# Nanobody replacements against a Lin1244/Lin1753-like protein

The target was a Lin1244/Lin1753-like N-terminal domain-containing protein from Veillonellaceae, possibly a single domain of it: MGKSIALSCGFMSNLRVRMLKNRMGTDALMIIVSMLCRYDEKSKCIPMSEENIFRAAESANSCEEFVKDVLDEAIMLDIFKSVNLFDDMDGQCVHYNGLIPNKELCTGLWKK

The starting binder was a 125-residue nanobody: DVQLVESGGGLVQPGGSLRLSCAASGRTSSIYRMGWFRQAPGKEREFVVAIRRSGRTLDAVSLEGRFTISRDNAKNTVYLQINSLRPEDTAVYYCASQVKYPITNPADPEGYDYWGQGTLVTVSS

In silico complex, binder last:
């Protein structure tokens, strides 16, 4: 069974989402949705990993620099909240951020 | 390491304009975002405006667009243009850079890795 997310019925009309669209265009909304689909149960958030940034860029026919700008804007607009993550890769601690969506926009990140 | 040096502060009259400069040196190619913060006496450091590597800017909504950031890549220098100065704009203005991406919140001082020493702007009555 596939994973699913639950968006608020007011997602598209939400002021934060409309501000993001007005500032960065509709491709930014595709990037937000792509990141929402990358929820990770282990970390309880959406990792801003190299893989997830690459996949979001592909989803929007865009580049990773634009994805980073969109996510930076989304954090400032409180579409996402940023949290600190640490990963142990080959015995080295790697620091990066995870994203938690605003509850006004997403009522559930994971459902079979 | 990145070093940041602000300049251009001074005493100005209400309604005037001022341009602040922030020269960056060191490993400047690693900078994702550069920004301006300000701190008035007895208050917390407040976000003003920032510019990303792409050139896309972001600014504090409460400042009503009176603050404009620009960049000269050849000089590794970022500018803050302050228009229609008011007495409440009196503060020490700090330049900051963020090299680690992503960060928690662009408006949060904790999201910036390197800071200048600050330059004082005084708006007299």
């Amino acid at each position: 069974m596939g994973k699913s997310i639950a968006l608020s019925c007011g997602f598209m009309s939400n002021l934060r989402v409309r501000m993001l669209k007005n500032r960065m265009g509709t491709d930014a909304l595709m990037i937000i949705v792509s990141m929402l689909c990358r929820y990770d149960e282990k970390s309880k958030c959406i990792p801003m990993s190299e893989e997830n940034i690459f996949r979001a860029a592909e989803s929007a026919n865009s580049c990773e620099e634009f994805v980073k700008d969109v996510l930076d804007e989304a954090i400032m607009l409180d579409i996402f909240k940023s949290v600190n993550l640490f990963d142990d890769m080959d015995g080295q601690c790697v620091h990066y951020n995870g994203l938690i969506p605003n509850k006004e926009l997403c009522t559930g990140l994971w459902k079979k | 390491d990145v070093q940041l040096v602000e300049s251009g502060g001074g005493l100005v009259q209400p309604g005037g304009s001022l341009r602040l400069s922030c020269a960056a040196s060191g490993r400047t190619s690693s900078i994702y975002r550069m920004g301006w913060f300000r701190q008035a006496p007895g208050k917390e450091r407040e976000f003003v405006v920032a510019i990303r590597r792409s050139g896309r800017t972001l600014d504090a909504v409460s400042l009503e667009g009176r603050f404009t950031i620009s960049r000269d890549n050849a000089k590794n220098t970022v500018y803050l243009q302050i228009n229609s100065l008011r007495p409440e704009d009196t503060a020490v203005y700090y330049c900051a850079s963020q090299v680690k991406y992503p960060i928690t919140n662009p408006a949060d001082p904790e999201g910036y890795d390197y800071w200048g020493q600050g330059t004082l702007v005084t708006v007299s009555s």

Numbering is sequential along each chain and follows no antibody scheme. All structures and effects described here were computed and remain unverified by experiment.

The site centered on a target helix bearing acidic E65, D69, D72 and E73, followed by hydrophobic I75 and M76. In the starting design, binder R33, R52 and R56 formed salt bridges with the acidic stretch, while F47, L58 and P106 covered target M76. CDR3 also reached target strand residues S82 and N97.

## The strands and the hydrophobic patch

T104→G, in CDR3, was predicted to strengthen binding. Threonine had only grazed target I75, S82 and N97, whereas glycine took over the backbone hydrogen bond to S82 from binder I103. Glycine's flexibility may have let the loop settle more comfortably. This variant became the current lead.

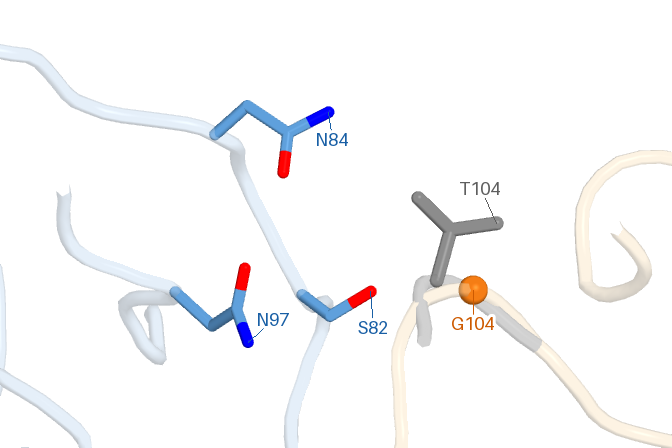
T104→G near target S82, N84 and N97, with the old side chain in gray, the new in orange and target residues in blue. Only one of the repeated predictions is pictured each time, with dashes for its possible hydrogen bonds; a bond that most other predictions lack is treated as absent in the text.

L58→E, in CDR2, was predicted to weaken binding greatly. Leucine had rested against target M76, and the glutamate variant could not be placed reliably. A negative charge probably suited neither the methionine nor the acids nearby.

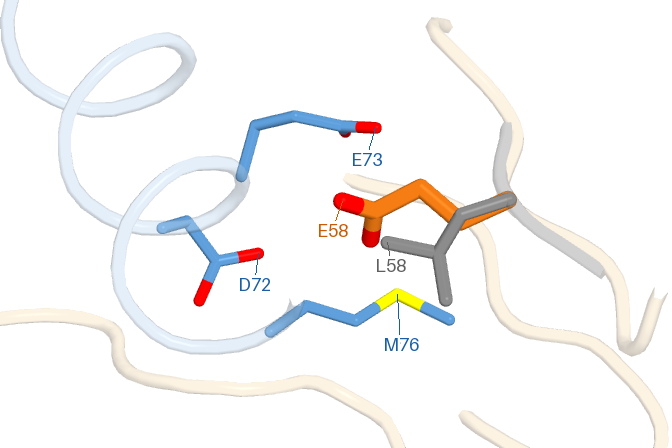
L58→E laid onto the earlier design's pose, with target D72, E73 and M76.

N105→S, in CDR3, was predicted to be deleterious. Asparagine had packed against target I75, which the shorter serine scarcely reached. Binder Y101 also lost contact with target I53, and a new backbone hydrogen bond between binder P102 and target N97 apparently did not compensate.

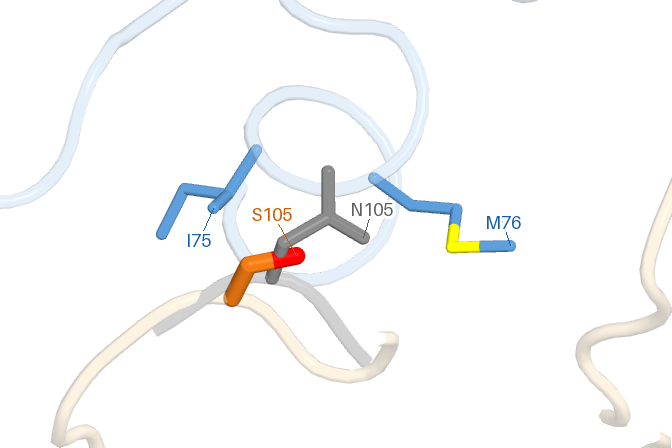
N105→S beside target I75 and M76.

## Loop contacts along the helix

The P102→A variant was predicted to bind much more weakly. In the current lead, this CDR3 proline lay against target M48, K68 and D72; with alanine, no dependable binding mode emerged. The ring may have supplied both packing surface and backbone restraint.

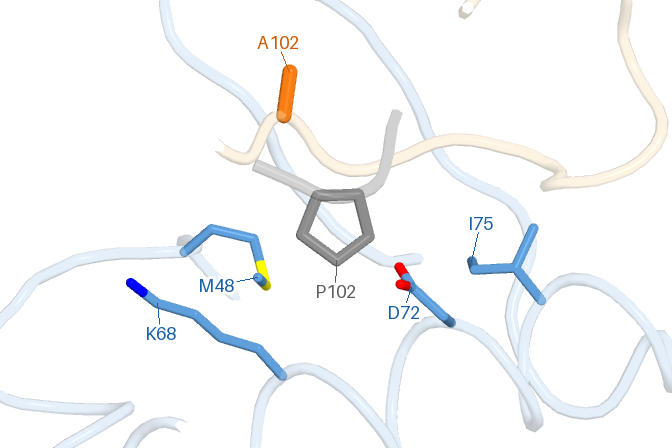
P102→A with target M48, K68, D72 and I75.

S54→M, in CDR2, was predicted to be strongly deleterious. Serine had contacted target E65 and hydrogen-bonded to D69. Methionine's greater bulk and lack of a hydroxyl could explain why the variant's placement became uncertain.

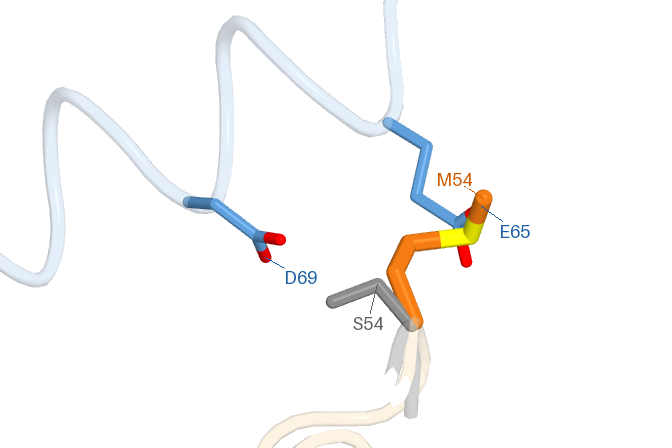
S54→M overlaid on the earlier design's pose, with target E65 and D69.

P102→W was predicted to weaken binding severely. Proline's fit against target M48, K68 and D72 gave way to a poorly defined complex. Since small alanine had also fared badly, proline's particular shape seemed more important than side-chain size.

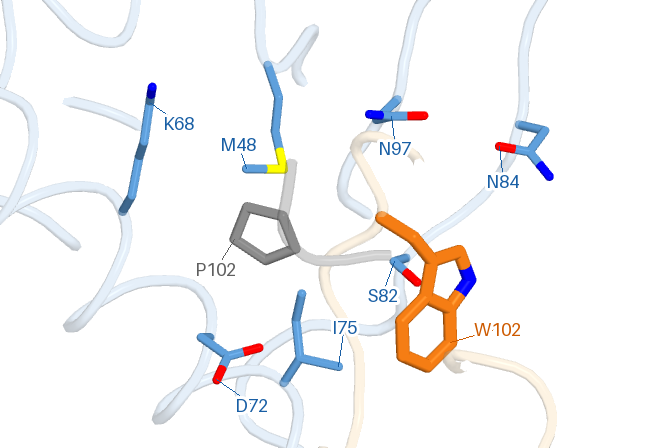
P102→W laid onto the earlier design's pose, with target M48, K68, D72, I75, S82, N84 and N97.

With P106→V, also in CDR3, the nanobody was predicted to bind far more weakly. Proline had sat against target D72 and M76. Valine is similarly nonpolar but gave no trustworthy arrangement, suggesting that the ring helped shape this part of the loop.

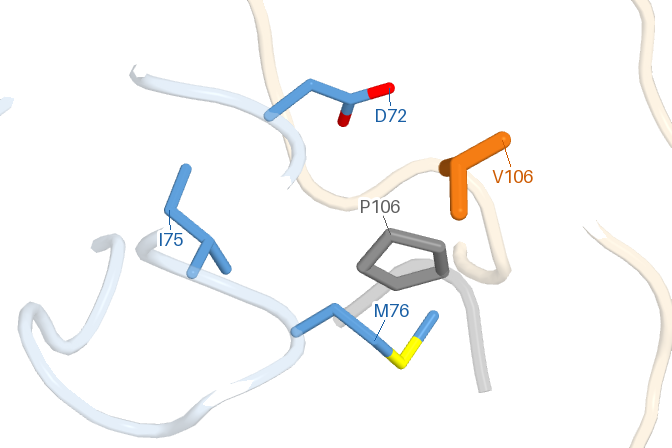
P106→V beside target D72, I75 and M76.

## The acidic face

R33→F, in CDR1, was predicted to be highly deleterious. Arginine had packed against target D72 and formed a salt bridge with it. The variant could not be positioned with confidence, plausibly because phenylalanine offered that carboxylate no countercharge.

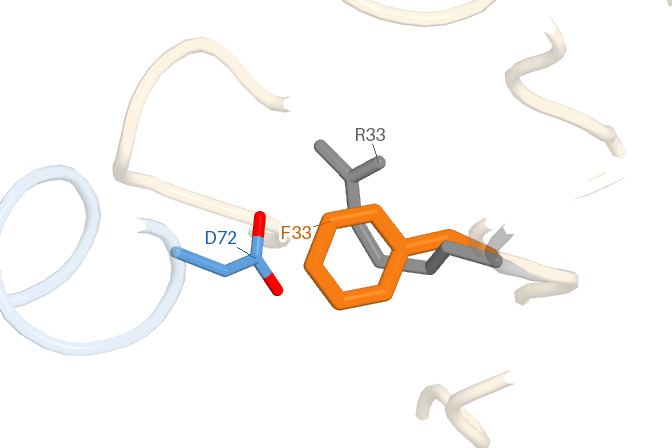
R33→F overlaid on the earlier design's pose, with target D72.

R52→L, in CDR2, was predicted to weaken binding sharply. Arginine had lain against target D69 and D72 and formed salt bridges with D72 and E73. Leucine cannot pair with these charges, which may be why the complex became uncertain in this background.

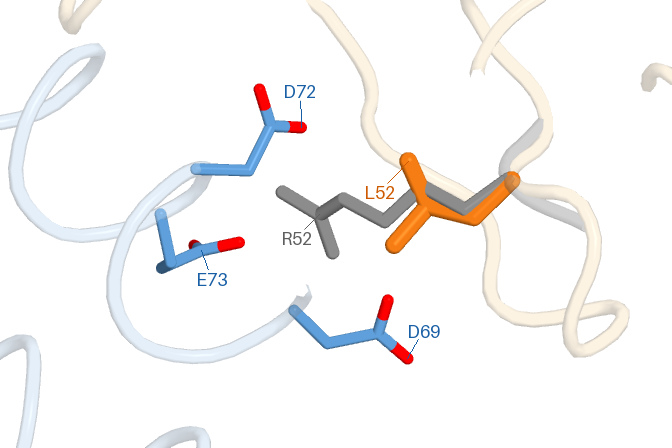
R52→L laid onto the earlier design's pose, with target D69, D72 and E73.

The R52→K variant was predicted to bind much more weakly. Lysine retained the charge that had paired with target D72 and E73, yet gave no reliable binding mode. Positive charge alone was apparently insufficient here.

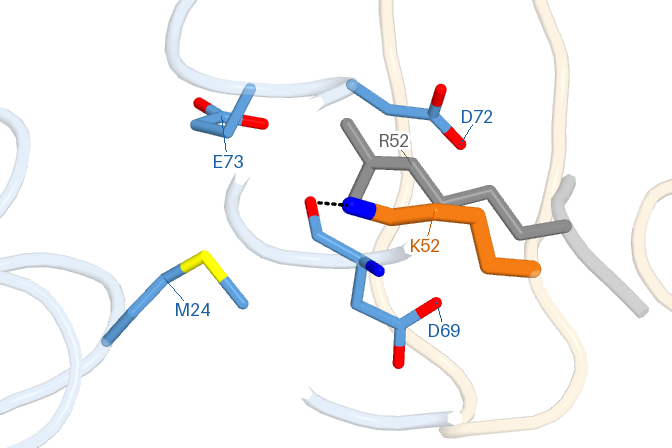
R52→K with target M24, D69, D72 and E73.

## The CDR3 tip and the CDR2 flank

G104→E was predicted to weaken binding. Glutamate gained a hydrogen bond to target N84, while the backbone bond to target S82 returned to binder I103. Binder R33 also lost its packing against target D72. The new bond may not have repaid the loss of glycine's flexibility.

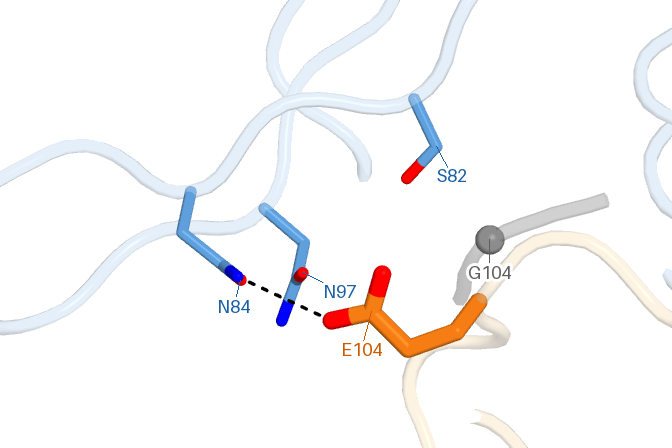
G104→E near target S82, N84 and N97.

P102→R was predicted to be strongly deleterious. Arginine made no persistent contact in place of proline's packing against target M48, K68 and D72. Binder Y32 lost its packing against target K68 and its hydrogen bonds to the K68 and D69 backbone. New salt bridges from binder R52 to target D69 and binder R53 to target E65 seemingly could not offset this.

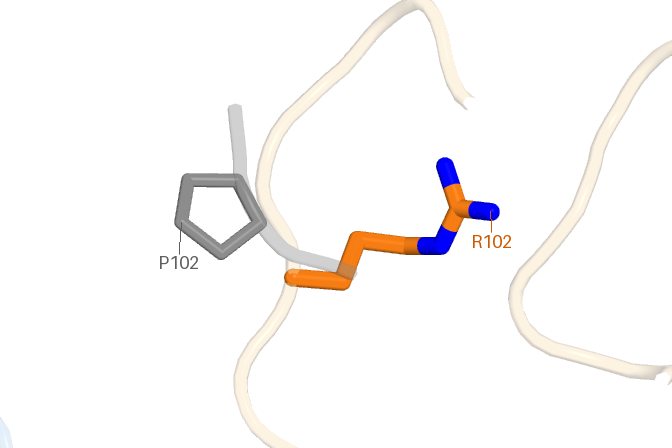
P102→R with the old binder laid onto the new pose and no target residue close enough to draw.

R56→I, in CDR2, was predicted to weaken binding greatly. Arginine had packed against target M24, F66 and D69 and paired with the charge of D69. Isoleucine left the binding mode unresolved, perhaps because it lacked both reach and charge.

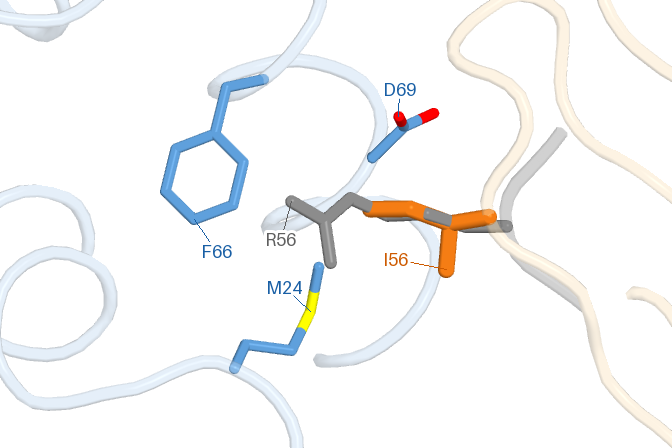
R56→I with target M24, F66 and D69.

I103→G, in CDR3, was predicted to be beneficial. Isoleucine had leaned on target N97, whereas glycine made no lasting contact. Elsewhere, binder Y32 gained a hydrogen bond to target D72, and binder R52 gained a salt bridge to target D69 and a hydrogen bond to its backbone, though binder R33 and R52 stopped packing against D72. The benefit was therefore probably indirect. I103→G joined T104→G in the current lead.

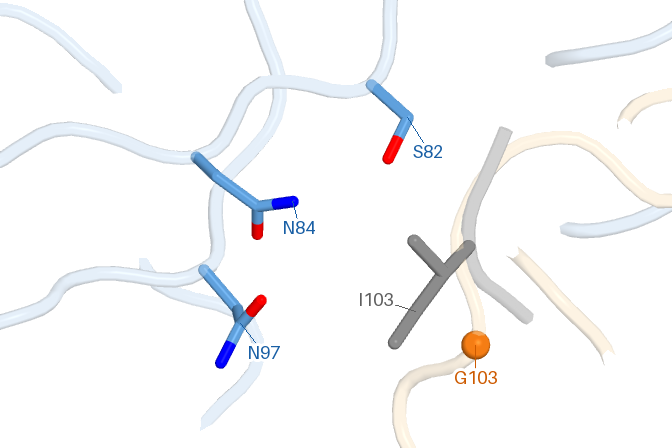
I103→G near target S82, N84 and N97.

## The helix center and the adjoining strands

R52→V was predicted to weaken binding severely. Arginine had formed salt bridges with target D69, D72 and E73, but valine only brushed D69 and D72. Binder R56 also lost its salt bridge to target D69 and its contact with F66, and binder S54 lost contact with target E65.

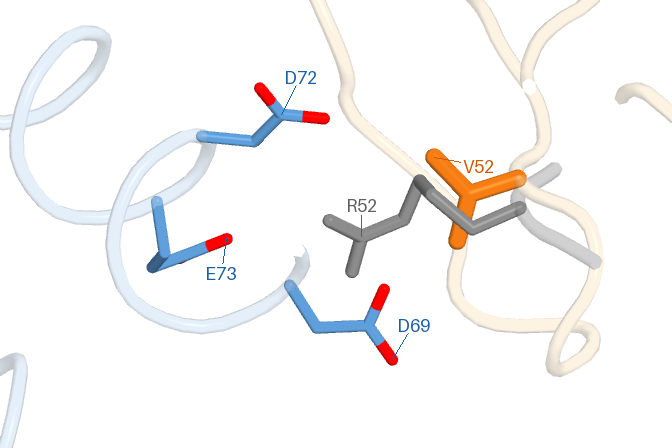
R52→V with target D69, D72 and E73.

R52→L, now made alongside G103, was predicted to strengthen binding and was carried into the current lead. Leucine gave up arginine's salt bridges but kept the packing against target D69 that shorter valine had missed. Binder L58 gained contact with target M76, while binder Y32, S54 and R56 lost interactions with target D72, E65 and F66, respectively. These contacts do not fully explain the gain. Only I103→G distinguished this variant from the earlier leucine variant, so the effect at position 52 appeared to depend on CDR3.

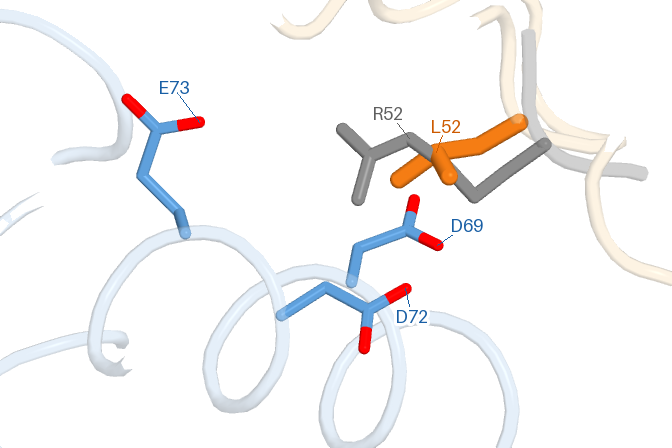
R52→L with target D69, D72 and E73.

The G104→S variant was predicted to bind more weakly. Both residues merely skimmed target D72, I75, S82 and N97. Binder G103 gained a backbone hydrogen bond to target S82, but packing was lost between binder R56 and target D69 and between binder P102 and target M48. As with threonine and glutamate, a side chain here may have restricted the loop.

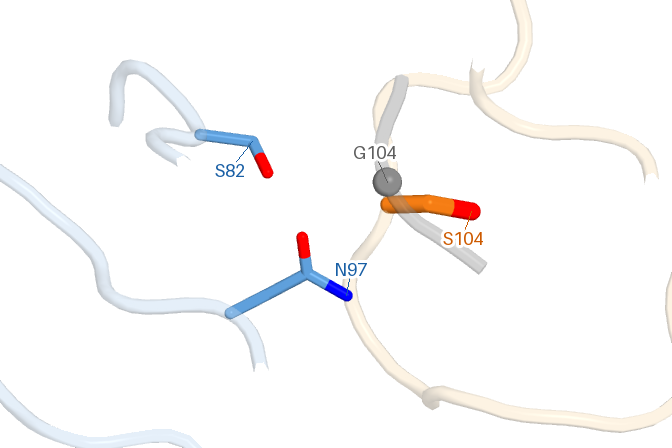
G104→S near target S82 and N97.

## The whole interface

The best design combined R52→L, I103→G and T104→G. Its interface was modelled with confidence, and it was predicted to bind far more tightly than the starting nanobody.

Final sequence: DVQLVESGGGLVQPGGSLRLSCAASGRTSSIYRMGWFRQAPGKEREFVVAILRSGRTLDAVSLEGRFTISRDNAKNTVYLQINSLRPEDTAVYYCASQVKYPGGNPADPEGYDYWGQGTLVTVSS

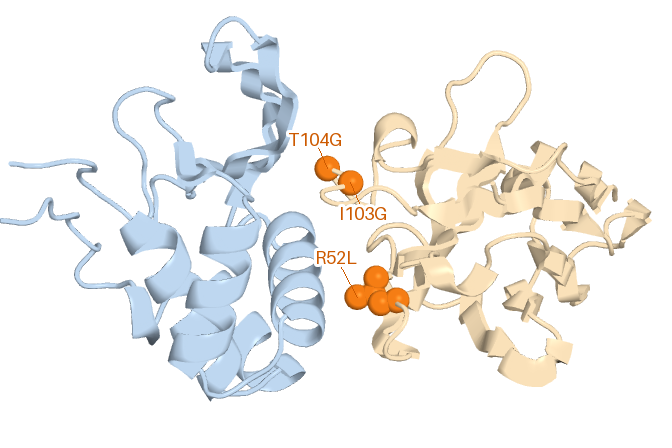
The final complex, with the target in pale blue, the binder in pale orange and side chains that differ from the start as orange spheres.

The predictions favored polar partners for the target's acidic helix: binder R33 paired with target D72, binder Y32 and S54 hydrogen-bonded to target D69, and the long binder R56 lay across target M24 and D69. Around target M76 they favored the nonpolar binder residues F47, L58, P106 and A107, with N105 against target I75. Binder Y101 and P102 covered target M48. In CDR3, they preferred prolines at 102 and 106 and glycines at 103 and 104. Position 52 favored leucine when G103 was present, but arginine alongside I103.

The predictions argued against replacing either proline, removing arginine at 33 or 56, or using lysine or valine at 52. They also disfavored a bulky residue at 54, an acid at 58, a side chain at 104 and a shorter one at 105.